# Nanobody substitutions against an IS110 family transposase

The target is an IS110 family transposase from Actinomycetes, possibly just one domain of it: MSETAVTTQVVVLGVDTHQQTHHAAIAATDGRPLADREFPTTTAGYTQLWQWACGFGRVEDAAVESSASYGAGLTRMLTAEGVRVIEVNTPDLPRRYAHGKTDQ

The starting nanobody, numbered sequentially along its chain: EVQLVESGGGLVQPGGSLRLSCTTSTSLSKLIAMGWYRQAPGKQRELVASITVDGGTYYADSMKGRFTISRDNARNTVFLEMNNLTTEDTAVYYCNAFEDTDSGGPKSYWGQGTQVTVSS

In silico complex, binder last:
């Protein structure tokens, strides 16, 4: 039935990084959106982003735009936490969840 | 290495209040983010509340309005004030902190946990 509670669910993280903010989105593995929130592009900001994301379930995969530039700090932290980070450098960001999930 | 020591847990009746404390071995100004997590038996650990070095707070939706995170820099202590407790708040509560490091980004530290039991 509905045995997949949000707190026990595996989730996918997507992050659209900019000079001053990271816009993060959480989705279920089937692509259903659960939440989104903006955090500052600072070490404190992306650390709280990680804390926030973990509140929805276990994060196994993340799609991060500009992971080598504005998202580099977040990407290093996610990798240290054991998350598989997928770099997204295309204008088709709305599809990043389905692509990353399907290729697992 | 940063040490975190939780205290303030115990047995409380439904509707009651508790204040948890987390004392750190270093200045709070060196800890870029601190938070409280909880884990009930058989459940995944979940974030309760978080506070950043610059004062930004986050609360999980189910705790908003009942719980307050705060800090006392002079005592190197972060608090979680919990009000209107229910049996569903029964869990081990863990303090967590992140120290910004030069070598690999934030490094996390965890306390050993303090038990909160809400029962009549």
């Amino acid at each position: 039935m509905s045995e997949t509670a949000v707190t026990t669910q595996v989730v996918v993280l997507g992050v659209d990084t900019h000079q001053q903010t990271h816009h993060a989105a959480i989705a279920a593995t089937d692509g259903r959106p659960l939440a989104d929130r903006e955090f500052p592009t600072t070490t404190a900001g992306y650390t709280q982003l990680w804390q926030w994301a973990c509140g929805f379930g276990r994060v196994e995969d993340a799609a991060v735009e500009s992971s080598a530039s504005y998202g580099a700090g977040l990407t290093r932290m996610l990798t240290a936490e054991g998350v598989r980070v997928i770099e997204v450098n295309t204008p088709d960001l709305p599809r990043r969840y389905a692509h990353g999930k399907t290729d697992q | 290495e940063v040490q975190l020591v939780e205290s303030g847990g115990g047995l409380v009746q439904p509707g009651g209040s508790l204040r948890l404390s987390c004392t750190t071995s270093t200045s709070l100004s060196k800890l870029i983010a601190m938070g409280w997590y909880r884990q009930a038996p058989g459940k995944q650990r979940e974030l309760v509340a978080s506070i950043t070095v610059d004062g930004g707070t986050y609360y999980a939706d189910s705790m908003k309005g009942r719980f307050t995170i705060s800090r006392d820099n002079a005592r190197n202590t972060v608090f979680l004030e919990m009000n209107n407790l229910t049996t569903e708040d029964t869990a081990v509560y863990y303090c967590n902190a992140f120290e910004d490091t030069d070598s690999g980004g934030p490094k996390s530290y965890w306390g050993q946990g303090t038990q909160v039991t809400v029962s009549s």

Nothing here is measured: the structures are modelled, and every effect on binding is judged from how a prediction rates the interface.

## The face of the target helix

What does A33→G/F98→M do, when binder A33 rests on target T47 and binder F98 lies against target T47, W50, Q51 and M77?

The mutant comes out far behind the starting design in the prediction, with no reliable placement on the target. Glycine removes a methyl group and methionine trades a flat ring for a flexible chain, so either could loosen the fit around target T47. The starting design remains the reference, the best so far and the basis for the next mutant.

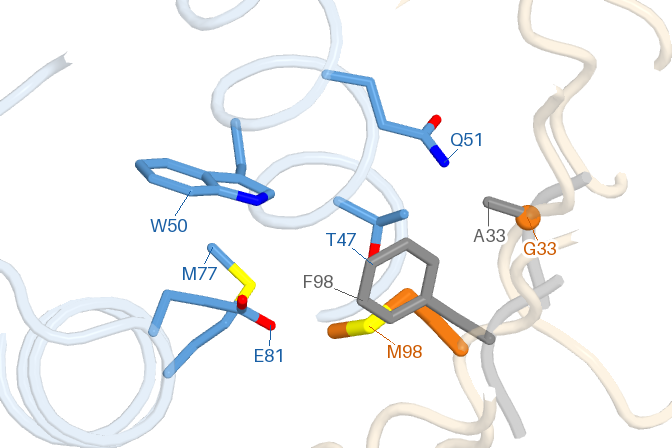
A33→G/F98→M near target T47, W50, Q51 and M77, with old side chains in gray, new ones in orange and target residues in blue. In every panel, a dashed line is a polar contact in that particular model; the text goes by what most predictions agree on, which may be fewer bonds.

How does I32→V/S50→A fare, given that binder I32 touches target T43 and binder S50 hydrogen-bonds to target Q48 and Q51?

It falls far behind in the prediction, and its position is uncertain. Alanine lacks the hydroxyl that bonds to the glutamines, a plausible cost, though the shorter valine may contribute.

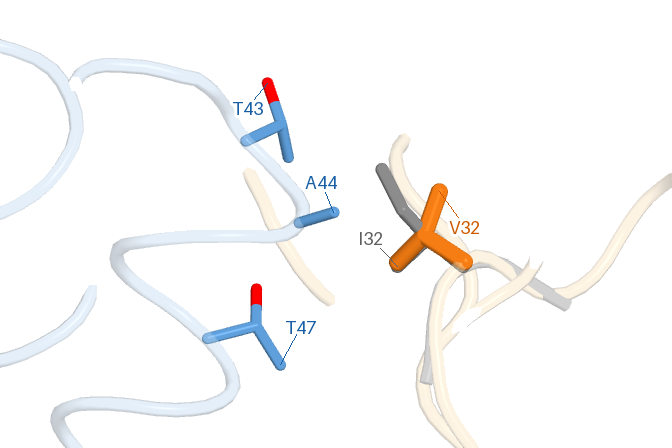
I32→V beside target T43, A44 and T47, with the mutant laid onto the reference pose.

What about G35→E/S50→F, where binder G35 only grazes target Q51 and binder S50 bonds to target Q48 and Q51?

The prediction puts this mutant far behind and finds no convincing arrangement. Both new side chains are much larger and probably crowd target Q51, and phenylalanine cannot replace the serine's hydrogen bonds.

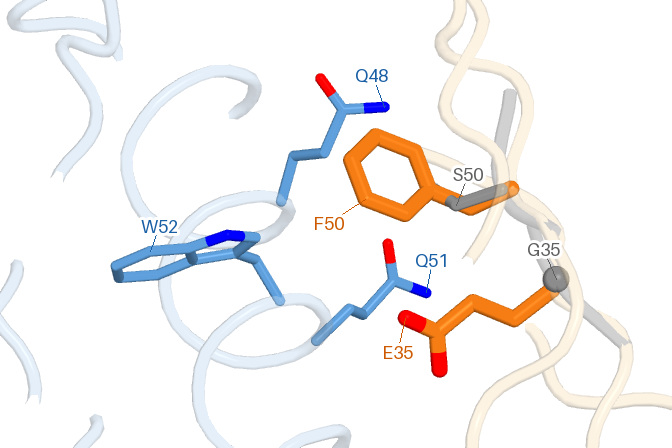
G35→E/S50→F near target Q48, Q51 and W52, superimposed on the reference pose.

## CDR3 and neighbouring contacts

What follows from F98→Y/G104→D, with binder F98 against target T47, W50, Q51 and M77, and binder G104 making no lasting contact?

This mutant comes out ahead in the prediction and becomes the reference. Binder Y98 keeps the ring's contacts and adds a hydrogen bond to target W50, while binder D104 still has no steady partner. A ring with a polar tip seems to suit this partly polar site, although the two substitutions are not tested separately.

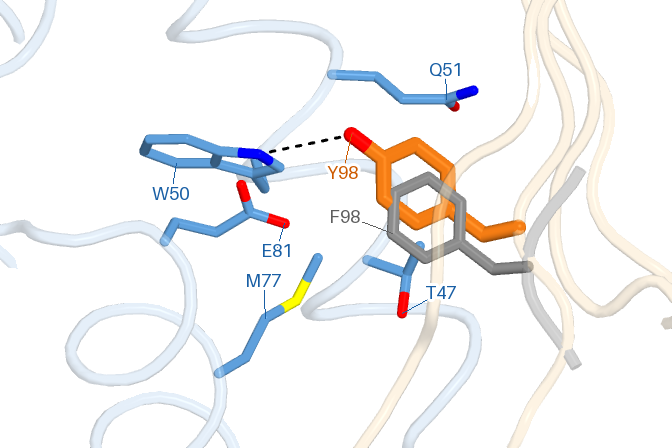
F98→Y among target T47, W50, Q51 and M77.

How does I32→L/D100→Y compare, now that binder I32 lies against target T43, A44 and T47, and binder D100 just brushes target T43?

It lands far behind the reference in the prediction, without a dependable pose. Leucine branches at a different carbon and tyrosine adds bulk, so either might disturb the fit near target T43.

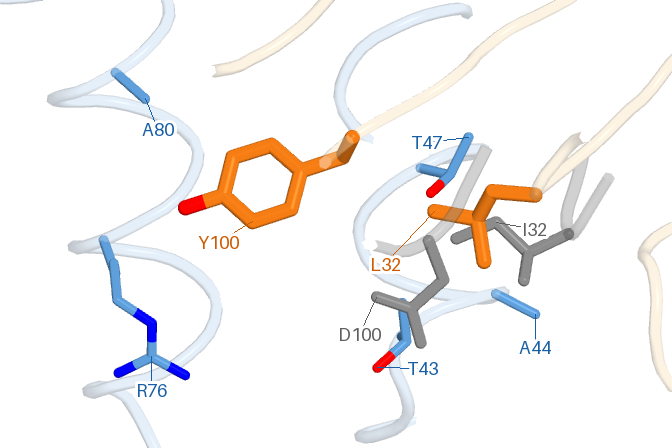
I32→L/D100→Y with target T43, A44, T47, R76 and A80.

What happens with I32→K/Y98→E, which replaces the binder's isoleucine on target T43, A44 and T47 and its tyrosine on target T47, W50, Q51 and M77?

Predicted binding drops far behind, and the nanobody cannot be placed with confidence. Both substitutions put charges against uncharged residues, where shedding water is probably costly, and the ring beside target W50 is gone.

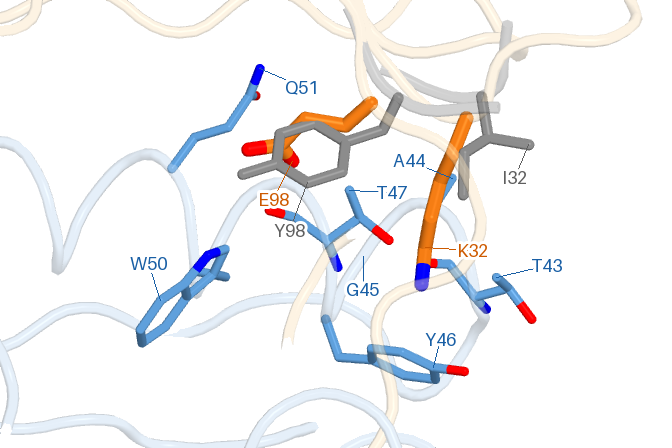
I32→K/Y98→E near target T43, T47, W50 and Q51, laid onto the reference pose.

Where does A33→V/S50→A stand, with binder A33 on target T47 and binder S50 bonded to target Q48 and Q51?

It stands far behind in the prediction, with no settled pose. The serine hydroxyl is again missing, and valine may be too wide for the space over target T47.

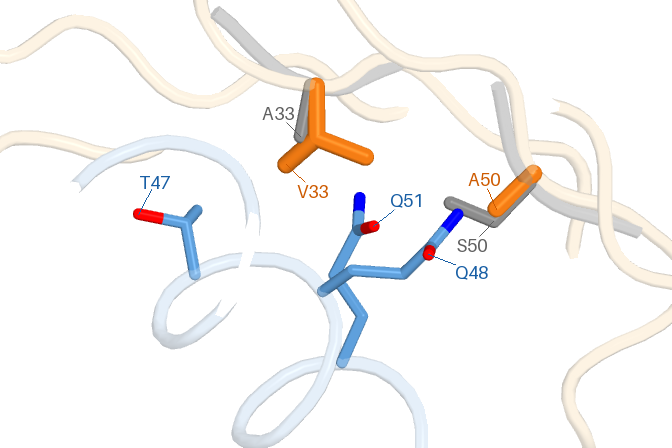
A33→V/S50→A near target T47, Q48 and Q51, superimposed on the reference pose.

What is the effect of G105→T/P106→H, when binder G105 skims target R76 and binder P106 sits against target Y46 and M77?

The mutant comes out behind in the prediction. Binder H106 keeps the proline's partners and adds a hydrogen bond to target T47, binder T105 grazes target A80, and binder D104 now meets target R76. These gains do not explain the result. Perhaps the glycine and proline give the loop a useful shape.

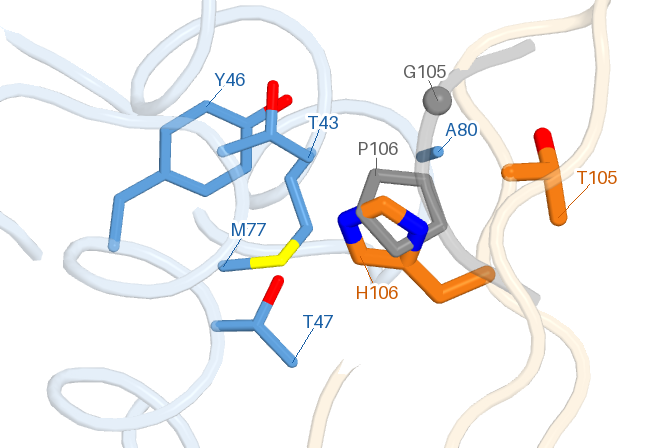
G105→T/P106→H near target T43, Y46, T47, M77 and A80.

## CDR2 and its surroundings

What does T52→A/N96→Q change, given that binder T52 touches target A44 and Q48 and binder N96 hydrogen-bonds to target Q51?

The prediction leaves it far behind. Binder Q96 still bonds to target Q51, but binder A52 reaches only target A44. Binder I32 also loses target A44, and binder Q44 loses its bond to the backbone of target F56. A smaller residue at one site and a longer one at the other may subtly unseat the nanobody.

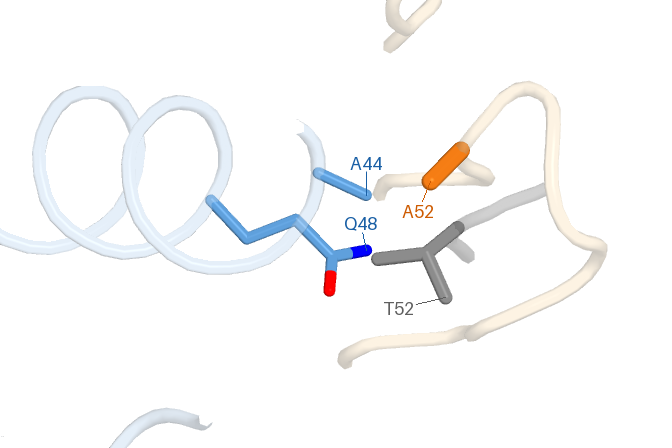
T52→A beside target A44 and Q48.

How does I51→Y/Y98→R do, where binder I51 hardly meets target Q48 and binder Y98 lies against target T47, W50, Q51 and M77?

It trails far behind in the prediction, and no trustworthy pose emerges. Arginine is probably a poor stand-in for a ring beside target W50. Position 51 usually faces into a nanobody's core, so tyrosine there could also distort CDR2.

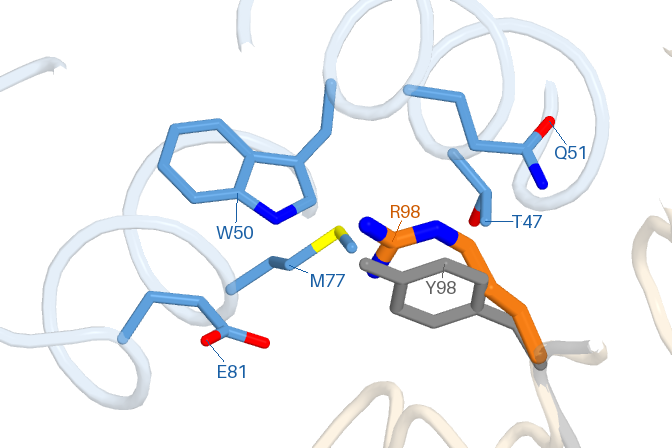
Y98→R among target T47, W50, Q51 and M77, laid onto the reference pose.

What comes of A33→G/Y58→W, with binder A33 on target T47 and binder Y58 against target R37 and W52?

This mutant finishes far behind in the prediction, its placement unresolved. Tryptophan may be too broad for the site, but the glycine also appeared in an earlier mutant that fell far behind and could be responsible alone.

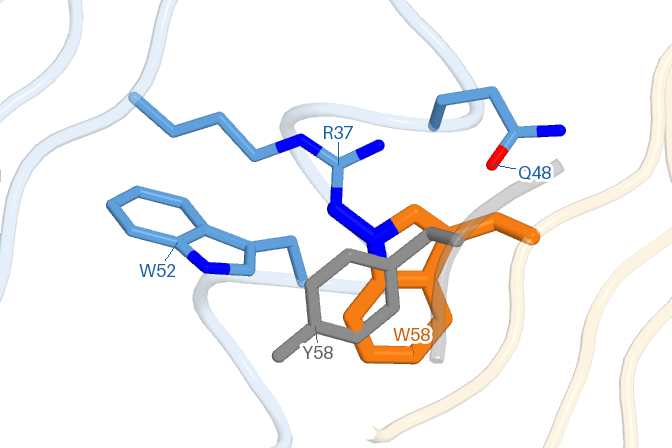
Y58→W near target R37, Q48 and W52.

And G56→L/Y58→I, where the backbone of binder G56 bonds to target Q48 and binder Y58 leans on target R37 and W52?

It moves ahead in the prediction and is carried forward as the reference. Binder L56 keeps the backbone bond and reaches target P40, while binder I58 touches target R37, F39, Q48 and W52. Elsewhere, binder P106 gains target T47 and binder L47 loses target Q51. Branched hydrocarbon side chains appear to suit the nonpolar surface of target F39, P40 and W52, though the credit belongs to the pair.

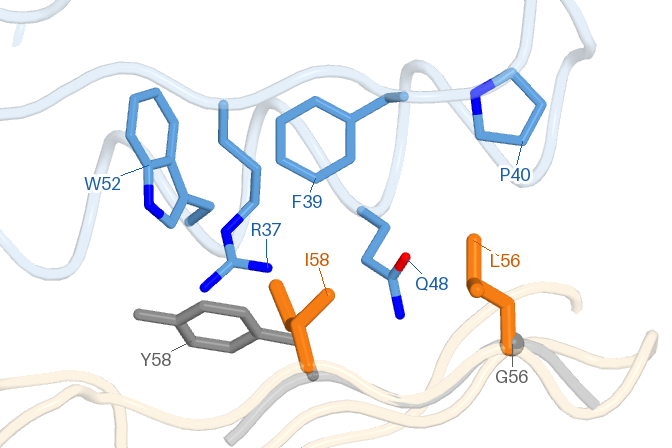
G56→L/Y58→I with target R37, F39, P40, Q48 and W52.

## The flanks of the interface

How does L56→E/P106→I compare, with binder L56 on target P40 and binder P106 on target Y46, T47 and M77?

In the prediction it slips behind the reference. Binder E56 keeps the backbone bond to target Q48 but loses P40, and binder I106 exchanges target T47 for T43. The lost nonpolar contact and a less constrained CDR3 are both plausible causes.

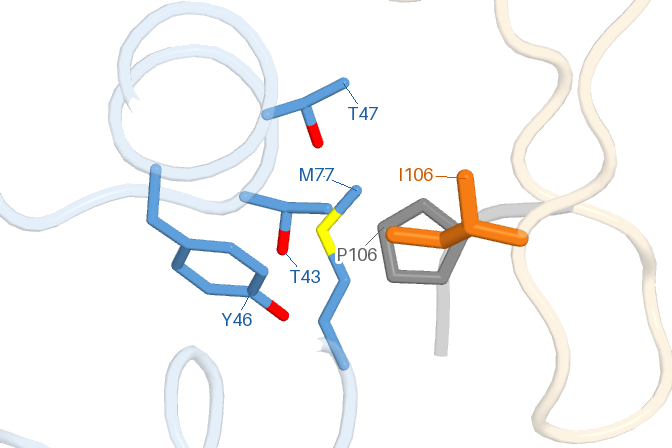
P106→I near target T43, Y46, T47 and M77.

What does I32→L/I58→F bring, when binder I32 covers target T43, A44 and T47 and binder I58 meets target R37, F39, Q48 and W52?

The mutant comes out far behind in the prediction, and the nanobody shifts. Binder L32 keeps the same partners, but binder F58 gives up target R37 and F39 and picks up Q51. Binder A33 leaves target T47 and binder Y37 leaves target Q51, while the framework finds target C54 and R58. The ring may fit less well than isoleucine, although tyrosine was accommodated here earlier and the leucine may share responsibility.

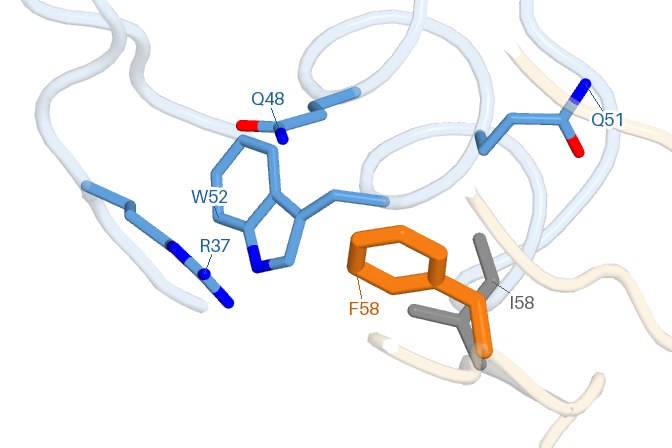
I58→F near target R37, Q48, Q51 and W52, with the reference binder laid onto the new pose.

What about L56→E/S108→K, where binder L56 touches target P40 and bonds through its backbone to target Q48, and binder S108 has no steady partner?

The prediction places it far behind. Binder E56 forms a salt bridge with target R37, and binder K108 forms one with target E81. However, the pose shifts: position 56 loses its former contacts, binder A33 leaves target T47 and binder Y37 leaves target Q51. Charge pairs at the rim apparently do not make up for a disturbed centre.

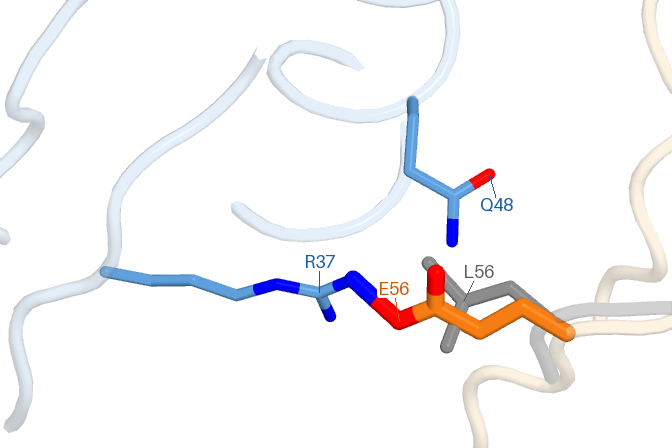
L56→E near target R37 and Q48, with the reference binder laid onto the new pose.

Where does G105→Y/P106→I end up, given that binder G105 brushes target R76 and binder P106 rests on target Y46, T47 and M77?

It ends up far behind in the prediction. Binder Y105 still only grazes target R76, and binder I106 keeps target M77 but trades Y46 and T47 for T43, which binder D100 now also touches. Replacing the glycine and proline probably reshapes the loop, with little return from the added bulk.

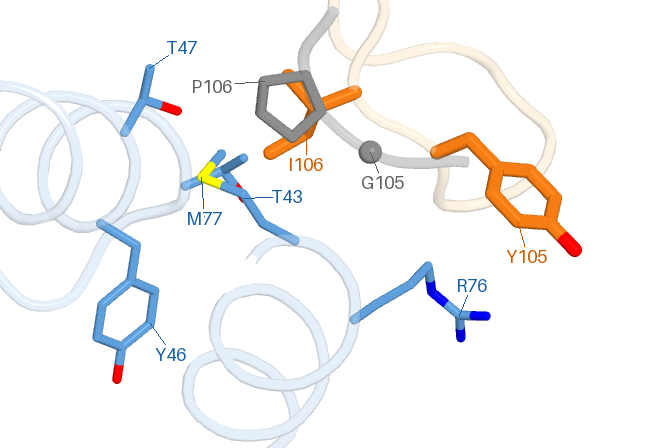
G105→Y/P106→I with target T43, Y46, T47, R76 and M77.

## Around target T43 to Q51

What results from S50→Y/T52→V, with binder S50 bonded to target Q48 and Q51 and binder T52 against target A44 and Q48?

The mutant is far behind in the prediction and has no well-defined pose. Tyrosine has a hydroxyl, but probably holds it too far out to mimic serine. Valine keeps threonine's shape while removing its polarity.

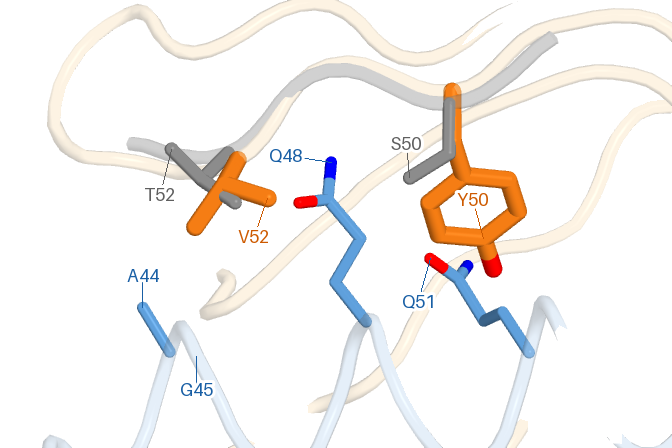
S50→Y/T52→V near target A44, Q48 and Q51, superimposed on the reference pose.

How does A33→H/L56→S fare, when binder A33 sits on target T47 and binder L56 on target P40?

Far behind is where the prediction puts it, again without a reliable placement. Histidine may overfill the space at target T47, and serine offers target P40 little nonpolar surface.

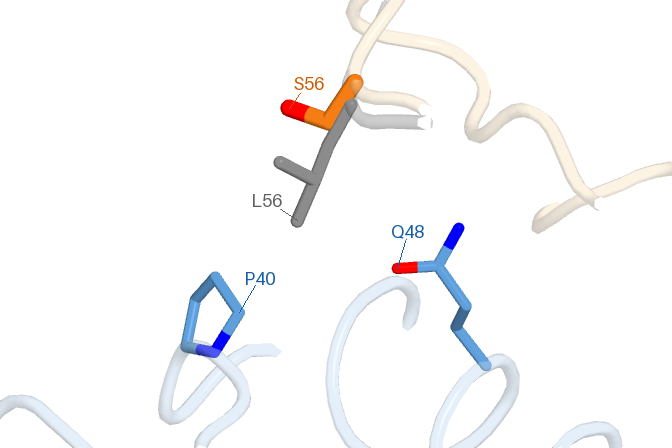
L56→S beside target P40 and Q48, laid onto the reference pose.

What does I32→T/D100→L do, where binder I32 touches target T43, A44 and T47 and binder D100 only skims target T43?

It comes out far behind in the prediction. Binder T32 keeps the same partners, and binder L100 reaches target T43 and M77. Binder P106 moves from target Y46 and T47 toward A80, binder L56 gains target Q48, and binder Y37 no longer presses against target Q51. The new leucine may displace the proline, though the more polar threonine could also matter.

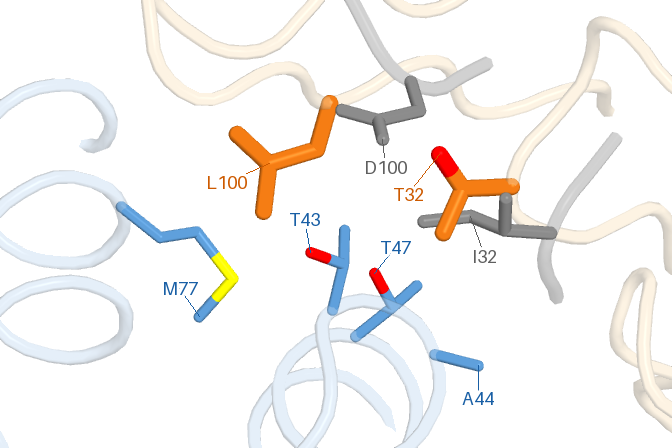
I32→T/D100→L near target T43, A44, T47 and M77.

## The interface as a whole

The best design overall carries G56→L/Y58→I/F98→Y/G104→D. It comes out far ahead of the start in the prediction, with a modelled interface of moderate confidence.

Its sequence is: EVQLVESGGGLVQPGGSLRLSCTTSTSLSKLIAMGWYRQAPGKQRELVASITVDGLTIYADSMKGRFTISRDNARNTVFLEMNNLTTEDTAVYYCNAYEDTDSDGPKSYWGQGTQVTVSS

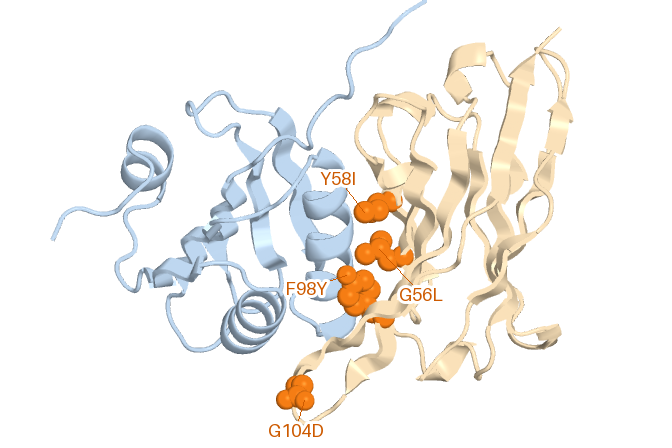
The final complex, with the target in pale blue, the binder in pale orange and side chains that differ from the start as orange spheres.

Because substitutions came in pairs, preferences at single positions are inferences. Along the target helix from T43 to W52, the predictions favor a close fit from binder I32, a small A33, and compact polar residues at S50, T52 and N96. Target Q48 and Q51 are central hydrogen-bond partners, and binder framework residue Y37 also bonds to the backbone of Q51.

On one flank, the predictions favor an aromatic ring at binder 98, with tyrosine able to bond to target W50, and the G105 and P106 that shape CDR3 beside target Y46 and M77. On the other, they favor branched nonpolar side chains at binder 56 and 58, against target F39, P40 and W52.

They argue against charges at binder 32, 56 or 98, resizing 33 or 50, and gaining rim contacts at the expense of those with target T47 and Q51.